Student: The target is an ATP synthase-associated protein from Plasmodium, possibly a single domain of it: MDNILYDLYKSCCNFKIIHNINAFVKNNKDKLNNEELKILTENKYLSHSISIVAALSIQSAFYRLRRLKLFLYRKTVPHVCGLLSSCFYLYLHNLYISRNNISKLIILEEKDMHNAGIGHIIKEMYKERDPDDYILLRNKKF

The starting design is a minibinder of 74 residues: SEEYREMIEQLEKAREAALKAADEIAKAAGGSPSELAKYAIHFLLSIAFGLQLLIIYVKAALAEEERRERERHN

Computed backbone of the complex, before any changes:
Amino acid sequence: MDNILYDLYKSCCNFKIIHNINAFVKNNKDKLNNEELKILTENKYLSHSISIVAALSIQSAFYRLRRLKLFLYRKTVPHVCGLLSSCFYLYLHNLYISRNNISKLIILEEKDMHNAGIGHIIKEMYKERDPDDYILLRNKKF
Amino acid sequence: SEEYREMIEQLEKAREAALKAADEIAKAAGGSPSELAKYAIHFLLSIAFGLQLLIIYVKAALAEEERRERERHN
Repeated sequence: MDNILYDLYKSCCNFKIIHNINAFVKNNKDKLNNEELKILTENKYLSHSISIVAALSIQSAFYRLRRLKLFLYRKTVPHVCGLLSSCFYLYLHNLYISRNNISKLIILEEKDMHNAGIGHIIKEMYKERDPDDYILLRNKKF
Repeated sequence: SEEYREMIEQLEKAREAALKAADEIAKAAGGSPSELAKYAIHFLLSIAFGLQLLIIYVKAALAEEERRERERHN
């Protein structure tokens, strides 16, 4: 039904395996083949820049609320809510992008039977954690 | 006390509007969302999250105000 909303939901459900795979990739960066590296670095700068602008916009929106009479003696409350909302945005977006990158790595591994890379390990790590979501990731279109 | 209730209503309406807008964008995007649609949905959900936190705070402030009002009638 709502494909992107379901993708966000699964990204949150599988946050632990996504973090474990990200850590594994970071520790084994020199073992990535060129195709895997391209997937992980494609549009990274642009995505980070847009995310930072969005996070600052969230903070600015909540900053405007501090002028309300209710918060006269509690002026930090809107700021804290804005900060937490900005952190939530950055975290949620990063999880979503990471799961998409994992999906691309799985598709690459299954399509091309490629040399060496670490895609086969990543595939098995995700398949073990959430086999149903693994099936969705291997069939996901980009 | 009346100000707190009005604030809660406005915040809840804003939260619901953000959630509804995110849902409408997701339905319009279907299976192939553009990059802009993805960022917009994430942005709106994050706004709704922040509004929910603020609603929790204001509800707590209302509860404290009502407790003080009951104590004044004793």

What is the site like?

Tutor: It is mostly helical and hydrophobic. It includes target I4, L5 and L8, a stretch from S47 to L65, a loop bearing L70 and F71, and a stretch from V77 to Y96. Every structure and outcome here is predicted, and none comes from a binding measurement. Each candidate is compared with the parent, meaning the best design so far.

Student: What happens with F49R and Y57W, in binder helix 2?

Tutor: The pair is disfavored by the calculation. One swap replaces an aromatic ring with a charge, and the other enlarges a ring. Neither this candidate nor the starting design is placed reliably on the target, so contacts cannot explain the result.

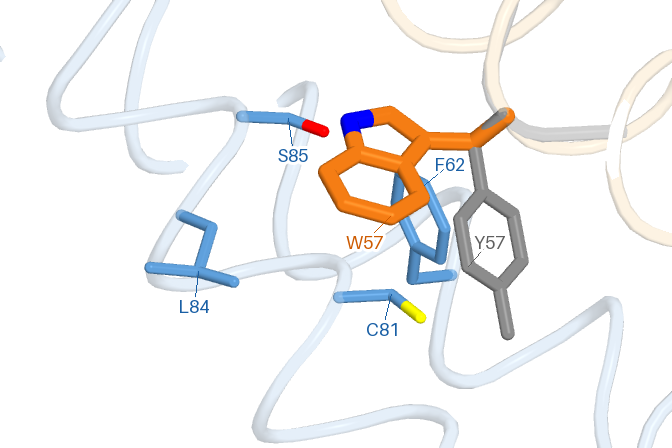
Binder Y57W near target F62, C81, L84 and S85, with the old binder laid onto the new pose, the old side chain gray, the new one orange and target residues blue. In every panel, a dashed line is a polar contact in that particular model; the text follows the consensus of the predictions, so the two can differ.

Student: And E3L in helix 1, with P33V in the binder's loop?

Tutor: The score is about the same. Trading a charge and a rigid proline for aliphatic side chains still leaves the binder without a settled position. The starting design remains the parent.

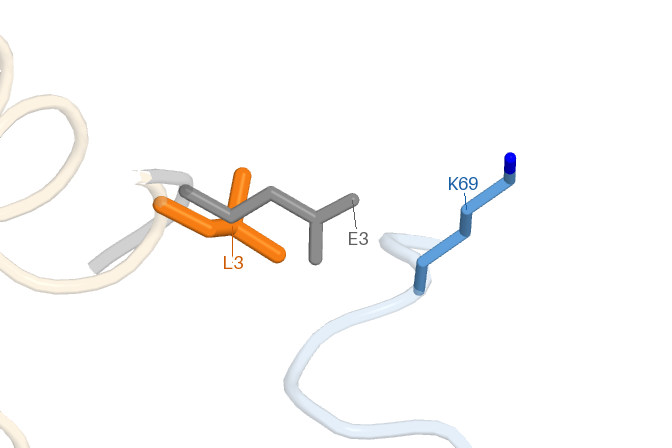
Binder E3L beside target K69.

Student: What about K38V and H42N, both in helix 2?

Tutor: This candidate is far more likely to bind, by the model, and becomes the parent. A definite pose appears, with binder V38 against target I4 and Y96. Binder N42 lies against target Y89 and L92 and hydrogen bonds to the Y89 backbone. A compact valine plausibly suits this nonpolar surface better than a long, charged lysine, and asparagine may fit more easily than histidine. The swaps come together, so neither can take the credit alone.

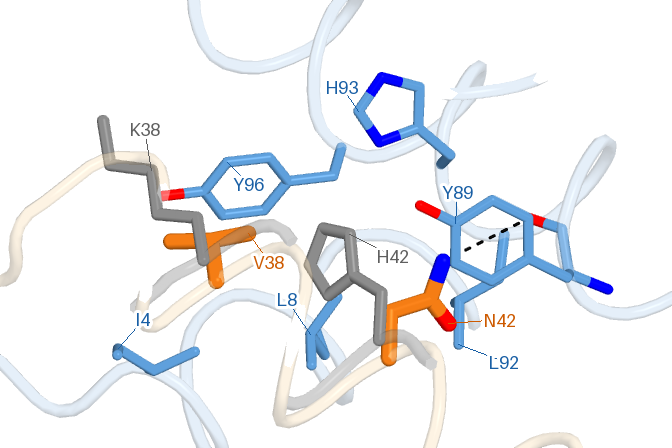
Binder K38V and H42N among target I4, L8, Y89, L92, H93 and Y96.

Student: How does S46L fare, a turn further along the helix?

Tutor: It is strongly disfavored by the calculation. In the parent, binder S46 rests against target Y89, and its backbone hydrogen bonds to target S85. With leucine, the model loses any dependable pose. The helices probably come too close here for a bulky side chain, however hydrophobic. Serine stays.

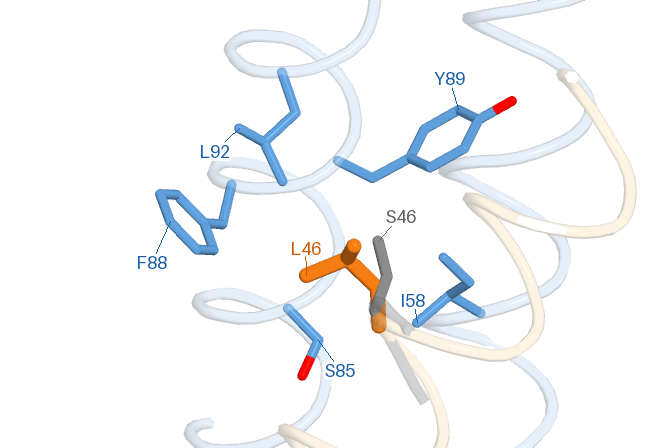
Binder S46L with target I58, S85, F88, Y89 and L92.

Student: What if position 42 changes again, with N42V?

Tutor: That is superior by the score, and it is carried forward. Asparagine's hydrogen bond to the target Y89 backbone goes, but valine keeps the packing against target Y89 and L92 and adds L8 and H93. Nearby, binder F43 now meets Y89, and binder S46 gains a hydrogen bond to its backbone. The likely lesson is that filling a mostly nonpolar hollow can be worth more than keeping a polar side chain for its hydrogen bond.

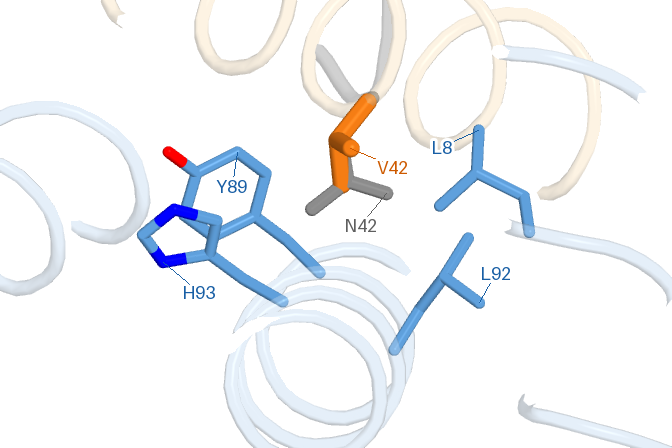
Binder N42V among target L8, Y89, L92 and H93.

Student: What does D23F do in helix 1?

Tutor: It leaves the score essentially level, so the parent stands. Aspartate only grazes target L5, and phenylalanine does the same. A hydrophobic ring presumably offers little unless it can be buried.

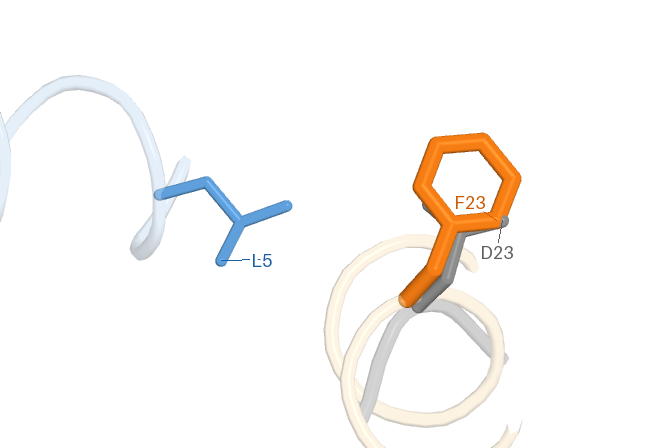
Binder D23F near target L5.

Student: And L36A, early in helix 2?

Tutor: The calculation has no real preference, and the swap is not kept. Neither leucine nor alanine makes lasting contact with the target, so trimming this side chain removes nothing evident from the interface.

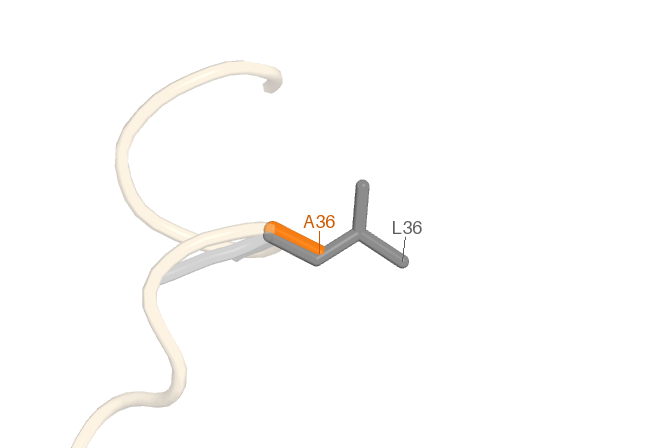
Binder L36A, with no target residue close enough to draw.

Student: How about Y4I, near the start of helix 1?

Tutor: It is about as likely to bind as the parent, by the model. Tyrosine leans on target L70, whereas isoleucine finds no steady partner. That contact seems dispensable, though the parent keeps its tyrosine.

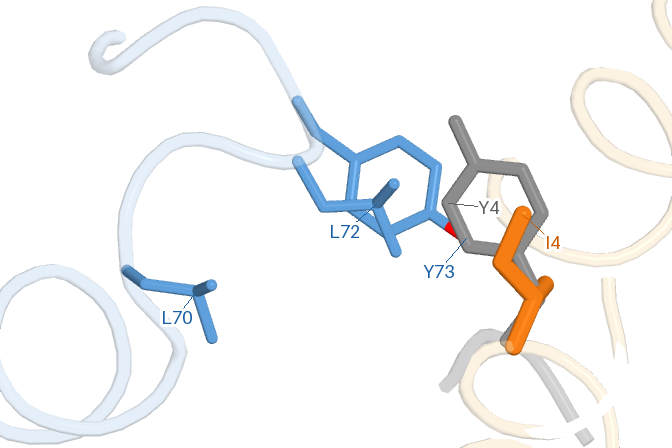
Binder Y4I near target L70, L72 and Y73.

Student: What comes of S32N in the loop?

Tutor: There is no appreciable change in the score. Serine just brushes target K141, and asparagine holds no contact at all. Such a faint touch probably contributes little, and the parent is unchanged.

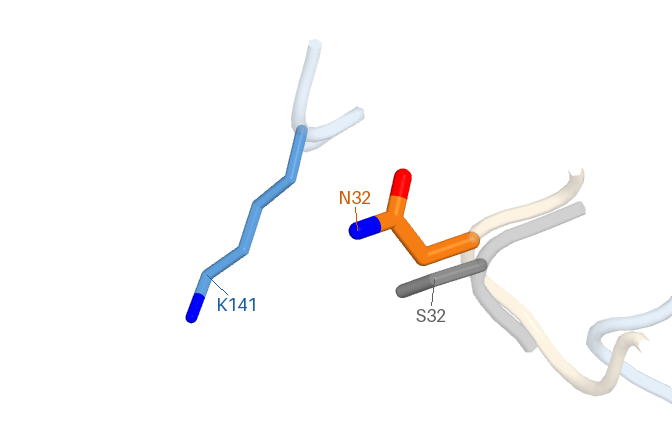
Binder S32N beside target K141.

Student: What about E35Q, I41V and V58L together, all in helix 2?

Tutor: The combination is favored by the calculation, and all three enter the parent. Binder residue 35 loses its negative charge and still skims target N43. Residue 41 shrinks and remains against target I4, while residue 58 grows and remains against target F71. Since the partners are the same, the contacts do not explain the gain. A finer fit or the change in charge could contribute, but no swap is isolated.

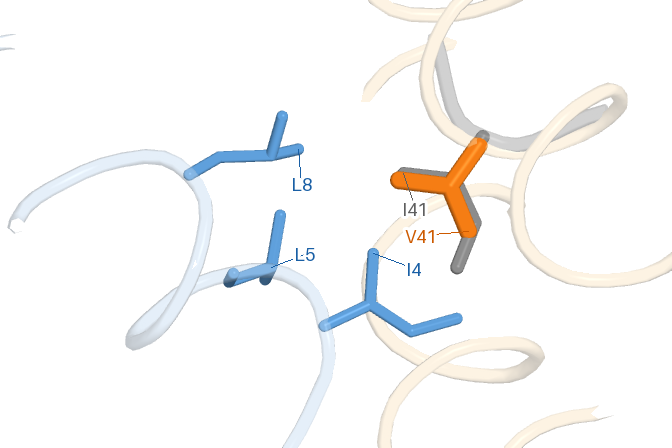
Binder I41V with target I4, L5 and L8.

Student: And two prolines in helix 2, Y39P and A60P?

Tutor: They come out roughly even by the score and are not adopted. Binder Y39 touches target I50 and H93, while proline keeps only I50. Position 60 has no stable contact either way. Elsewhere, binder F43 gains target A54 and S57, and binder S46 gains target F88, but binder M7 loses target L68 and binder Y57 loses target F71. These shifts may offset one another. Proline usually disrupts helices, so this tolerance deserves caution.

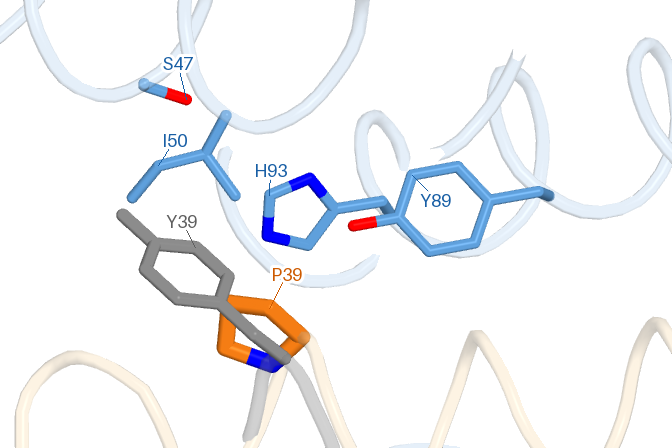
Binder Y39P near target S47, I50, Y89 and H93.

Student: How does the model treat G31L in the loop, with V38M and V41W in helix 2?

Tutor: It rates that candidate much less likely to bind. Binder L31 gives up glycine's light contact with target D2 and K140. Binder M38 still meets target I4 and Y96, and W41 extends beyond target I4 to L5 and L8. Binder F43 exchanges target Y89 for A54, binder P33 loses target I4, and binder V42 loses target H93. The added bulk may push the helix out of its seat, though no single swap can be blamed. One residue can gain contacts while the whole design suffers.

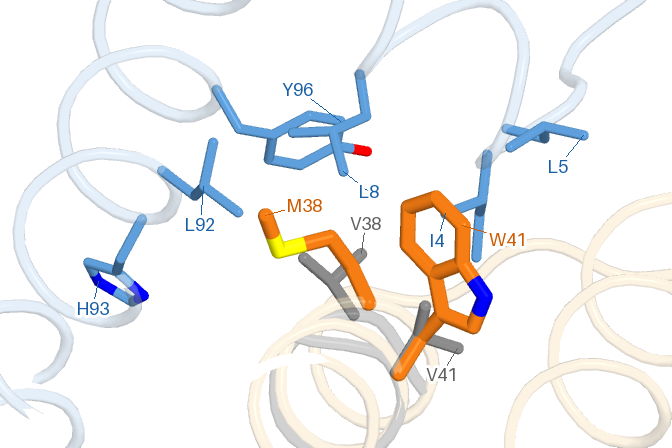
Binder V38M and V41W among target I4, L5, L8, L92, H93 and Y96.

Student: What about I47M, midway along helix 2?

Tutor: It is neither favored nor disfavored. Methionine preserves isoleucine's contact with target I58 and also reaches F62. Either hydrophobic side chain appears adequate, and isoleucine stays.

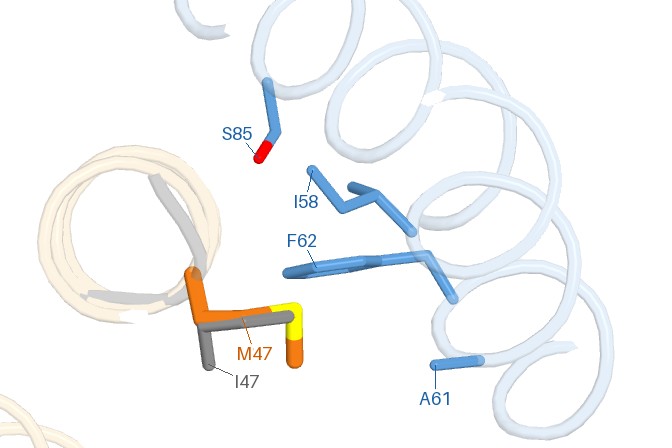
Binder I47M with target I58, A61, F62 and S85.

Student: And M7G in helix 1, paired with L45V in helix 2?

Tutor: The candidate roughly ties with the parent, which is retained. Binder M7 lies against target L68 and L70, whereas glycine hardly reaches L70. Binder L45 presses on target L5, whereas valine only skims L5, F88 and L92.

Binder Y4 gains packing and a hydrogen bond with target R74, and binder V41 picks up target L5. Meanwhile, target Y89 loses its contact with binder F43 and its hydrogen bond from S46, and target L84 loses binder F49. Either the gains compensate or the lost contacts matter little.

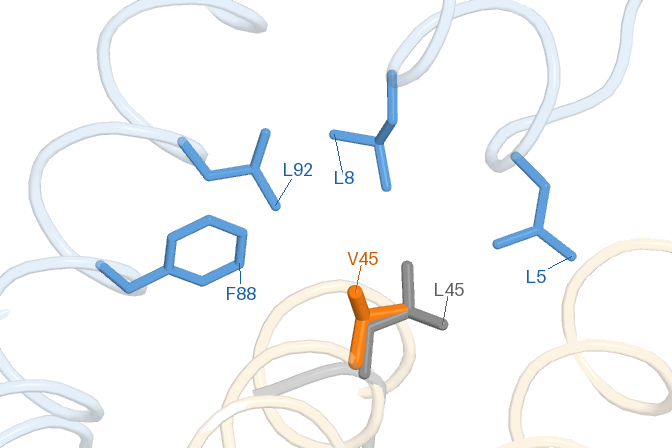
Binder L45V near target L5, L8, F88 and L92.

Student: What does L44N do, also in helix 2?

Tutor: Predicted binding hardly moves, and leucine is kept. Neither side chain engages the target steadily, which may be why a polar residue is tolerated so near the interface.

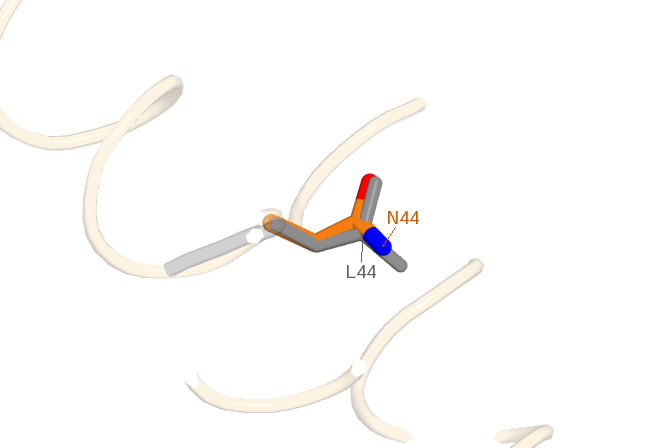
Binder L44N, with no target residue near enough to be shown.

Student: How about Q35Y with S46N, in the same helix?

Tutor: That pair is far inferior by the score. Binder residue 35 still only grazes target N43. Binder N46 keeps serine's hydrogen bonds to target S85 and Y89 and its packing on Y89, and adds target F88. Binder Y39 also gains a hydrogen bond to target S47. However, binder V42, F43 and F49 lose target H93, Y89 and L84, respectively.

Together with S46L, this suggests that position 46 has little room for anything larger than serine, whether polar or nonpolar. A contribution from Q35Y cannot be excluded.

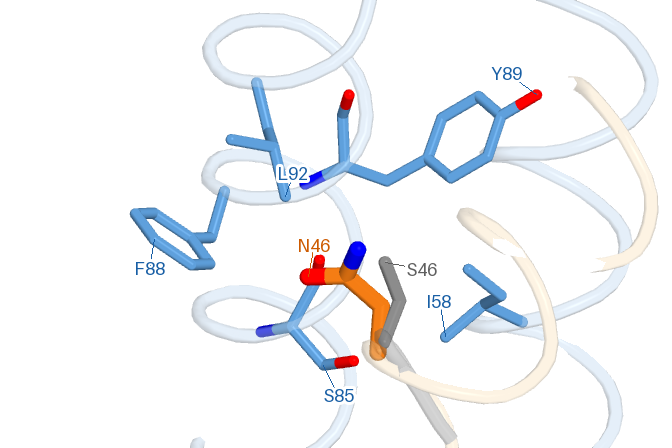
Binder S46N with target I58, S85, F88, Y89 and L92.

Student: What happens with L54M, further down helix 2?

Tutor: The calculation rates it on a par with the parent. Leucine already nestles among target F62, F71 and C81, and methionine adds L65. The patch seems well served by either, so leucine remains.

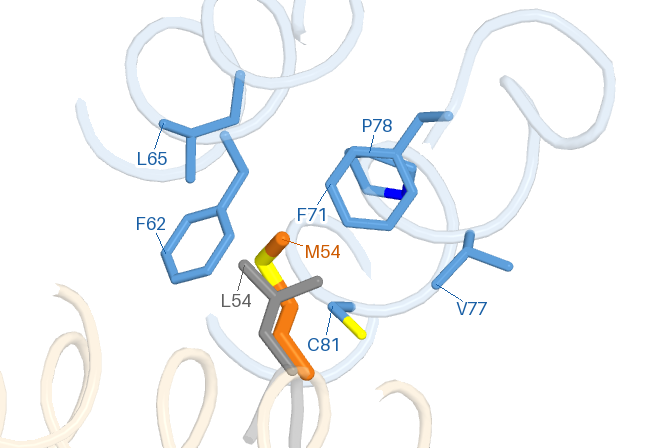
Binder L54M among target F62, L65, F71, V77, P78 and C81.

Student: And M7T and E24D in helix 1, with S32P in the loop?

Tutor: By the model, binding is about equally likely, and none is carried forward. Binder T7 keeps target L70 but loses L68, and residue 24 has no steady partner in either form. Binder P32 settles against target K141 and F142, where serine only brushed K141. These look like minor exchanges at the rim of the interface.

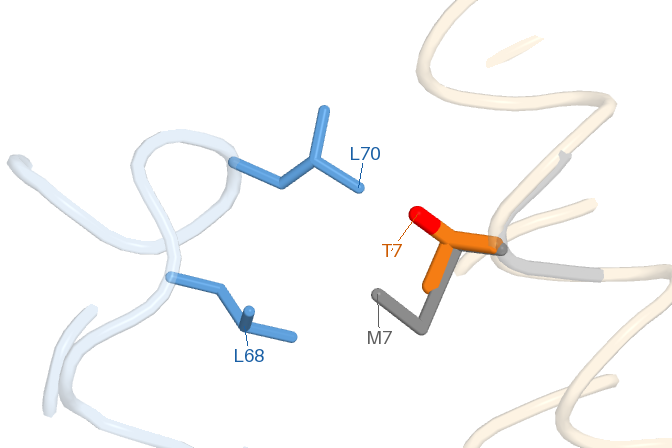
Binder M7T beside target L68 and L70.

Student: What about E3W in helix 1, with Q35T and L45F in helix 2?

Tutor: This candidate is disfavored by the calculation. Binder W3 rests on target L70, where glutamate barely reached K69 and L70. Binder T35 loses the faint contact with target N43, and binder F45 adds target L8 to leucine's contact with L5. The contacts give no clear cause. Crowding by phenylalanine is possible, but the three effects cannot be separated.

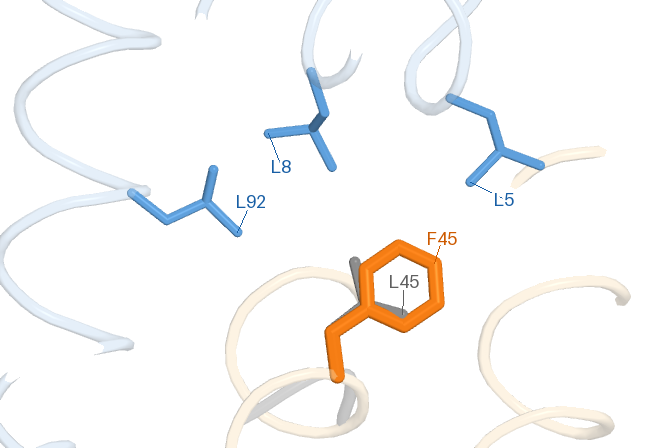
Binder L45F near target L5, L8 and L92.

Student: Which design comes out best overall?

Tutor: The parent carrying E35Q, K38V, I41V, H42V and V58L, with position 42 reached by way of asparagine. It is far more likely to bind than the starting design, by the model, and its predicted interface is confident. Its sequence is: SEEYREMIEQLEKAREAALKAADEIAKAAGGSPSQLAVYAVVFLLSIAFGLQLLIIYLKAALAEEERRERERHN

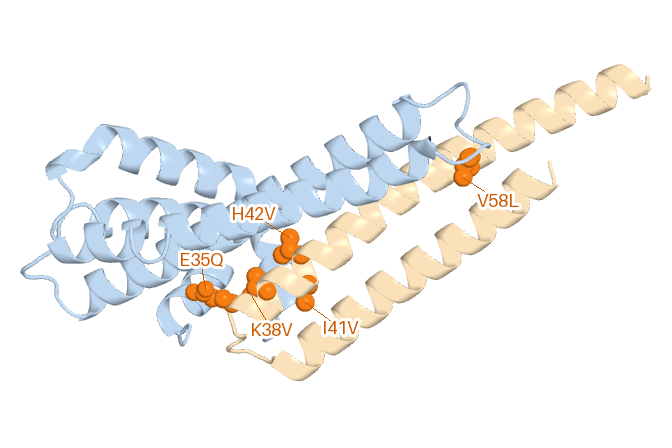
The whole final complex, with the target pale blue, the binder pale orange and the side chains that differ from the start as orange spheres.

Student: So what does this target want from a binder?

Tutor: The predictions favor a long, mostly hydrophobic face on helix 2, with compact side chains toward its beginning. Binder V38 and V41 cover target I4, with V38 also on Y96, and binder V42 fits among target L8, Y89, L92 and H93. Valine at 42 has the cleanest support, since a single swap shows its advantage over asparagine. At 46, the predictions favor a small serine, close against target S85 and Y89.

Larger hydrophobic residues complete the face. Binder F43 and I47 meet target I58, binder F49 and L53 meet target L84, binder L51 and L54 meet target F62, and binder Y57 and L58 meet target F71. Methionine serves about equally well at 47 or 54, and the single swaps in helix 1, in the loop or away from the interface make little difference.

The calculation argues most directly against enlarging position 46. It also cautions against extra bulk around 38, 41 and 45, and against arginine at 49 with tryptophan at 57, though those warnings come from combined swaps. Overall, it favors side chains that let the whole helix sit closely over those that merely add contacts of their own.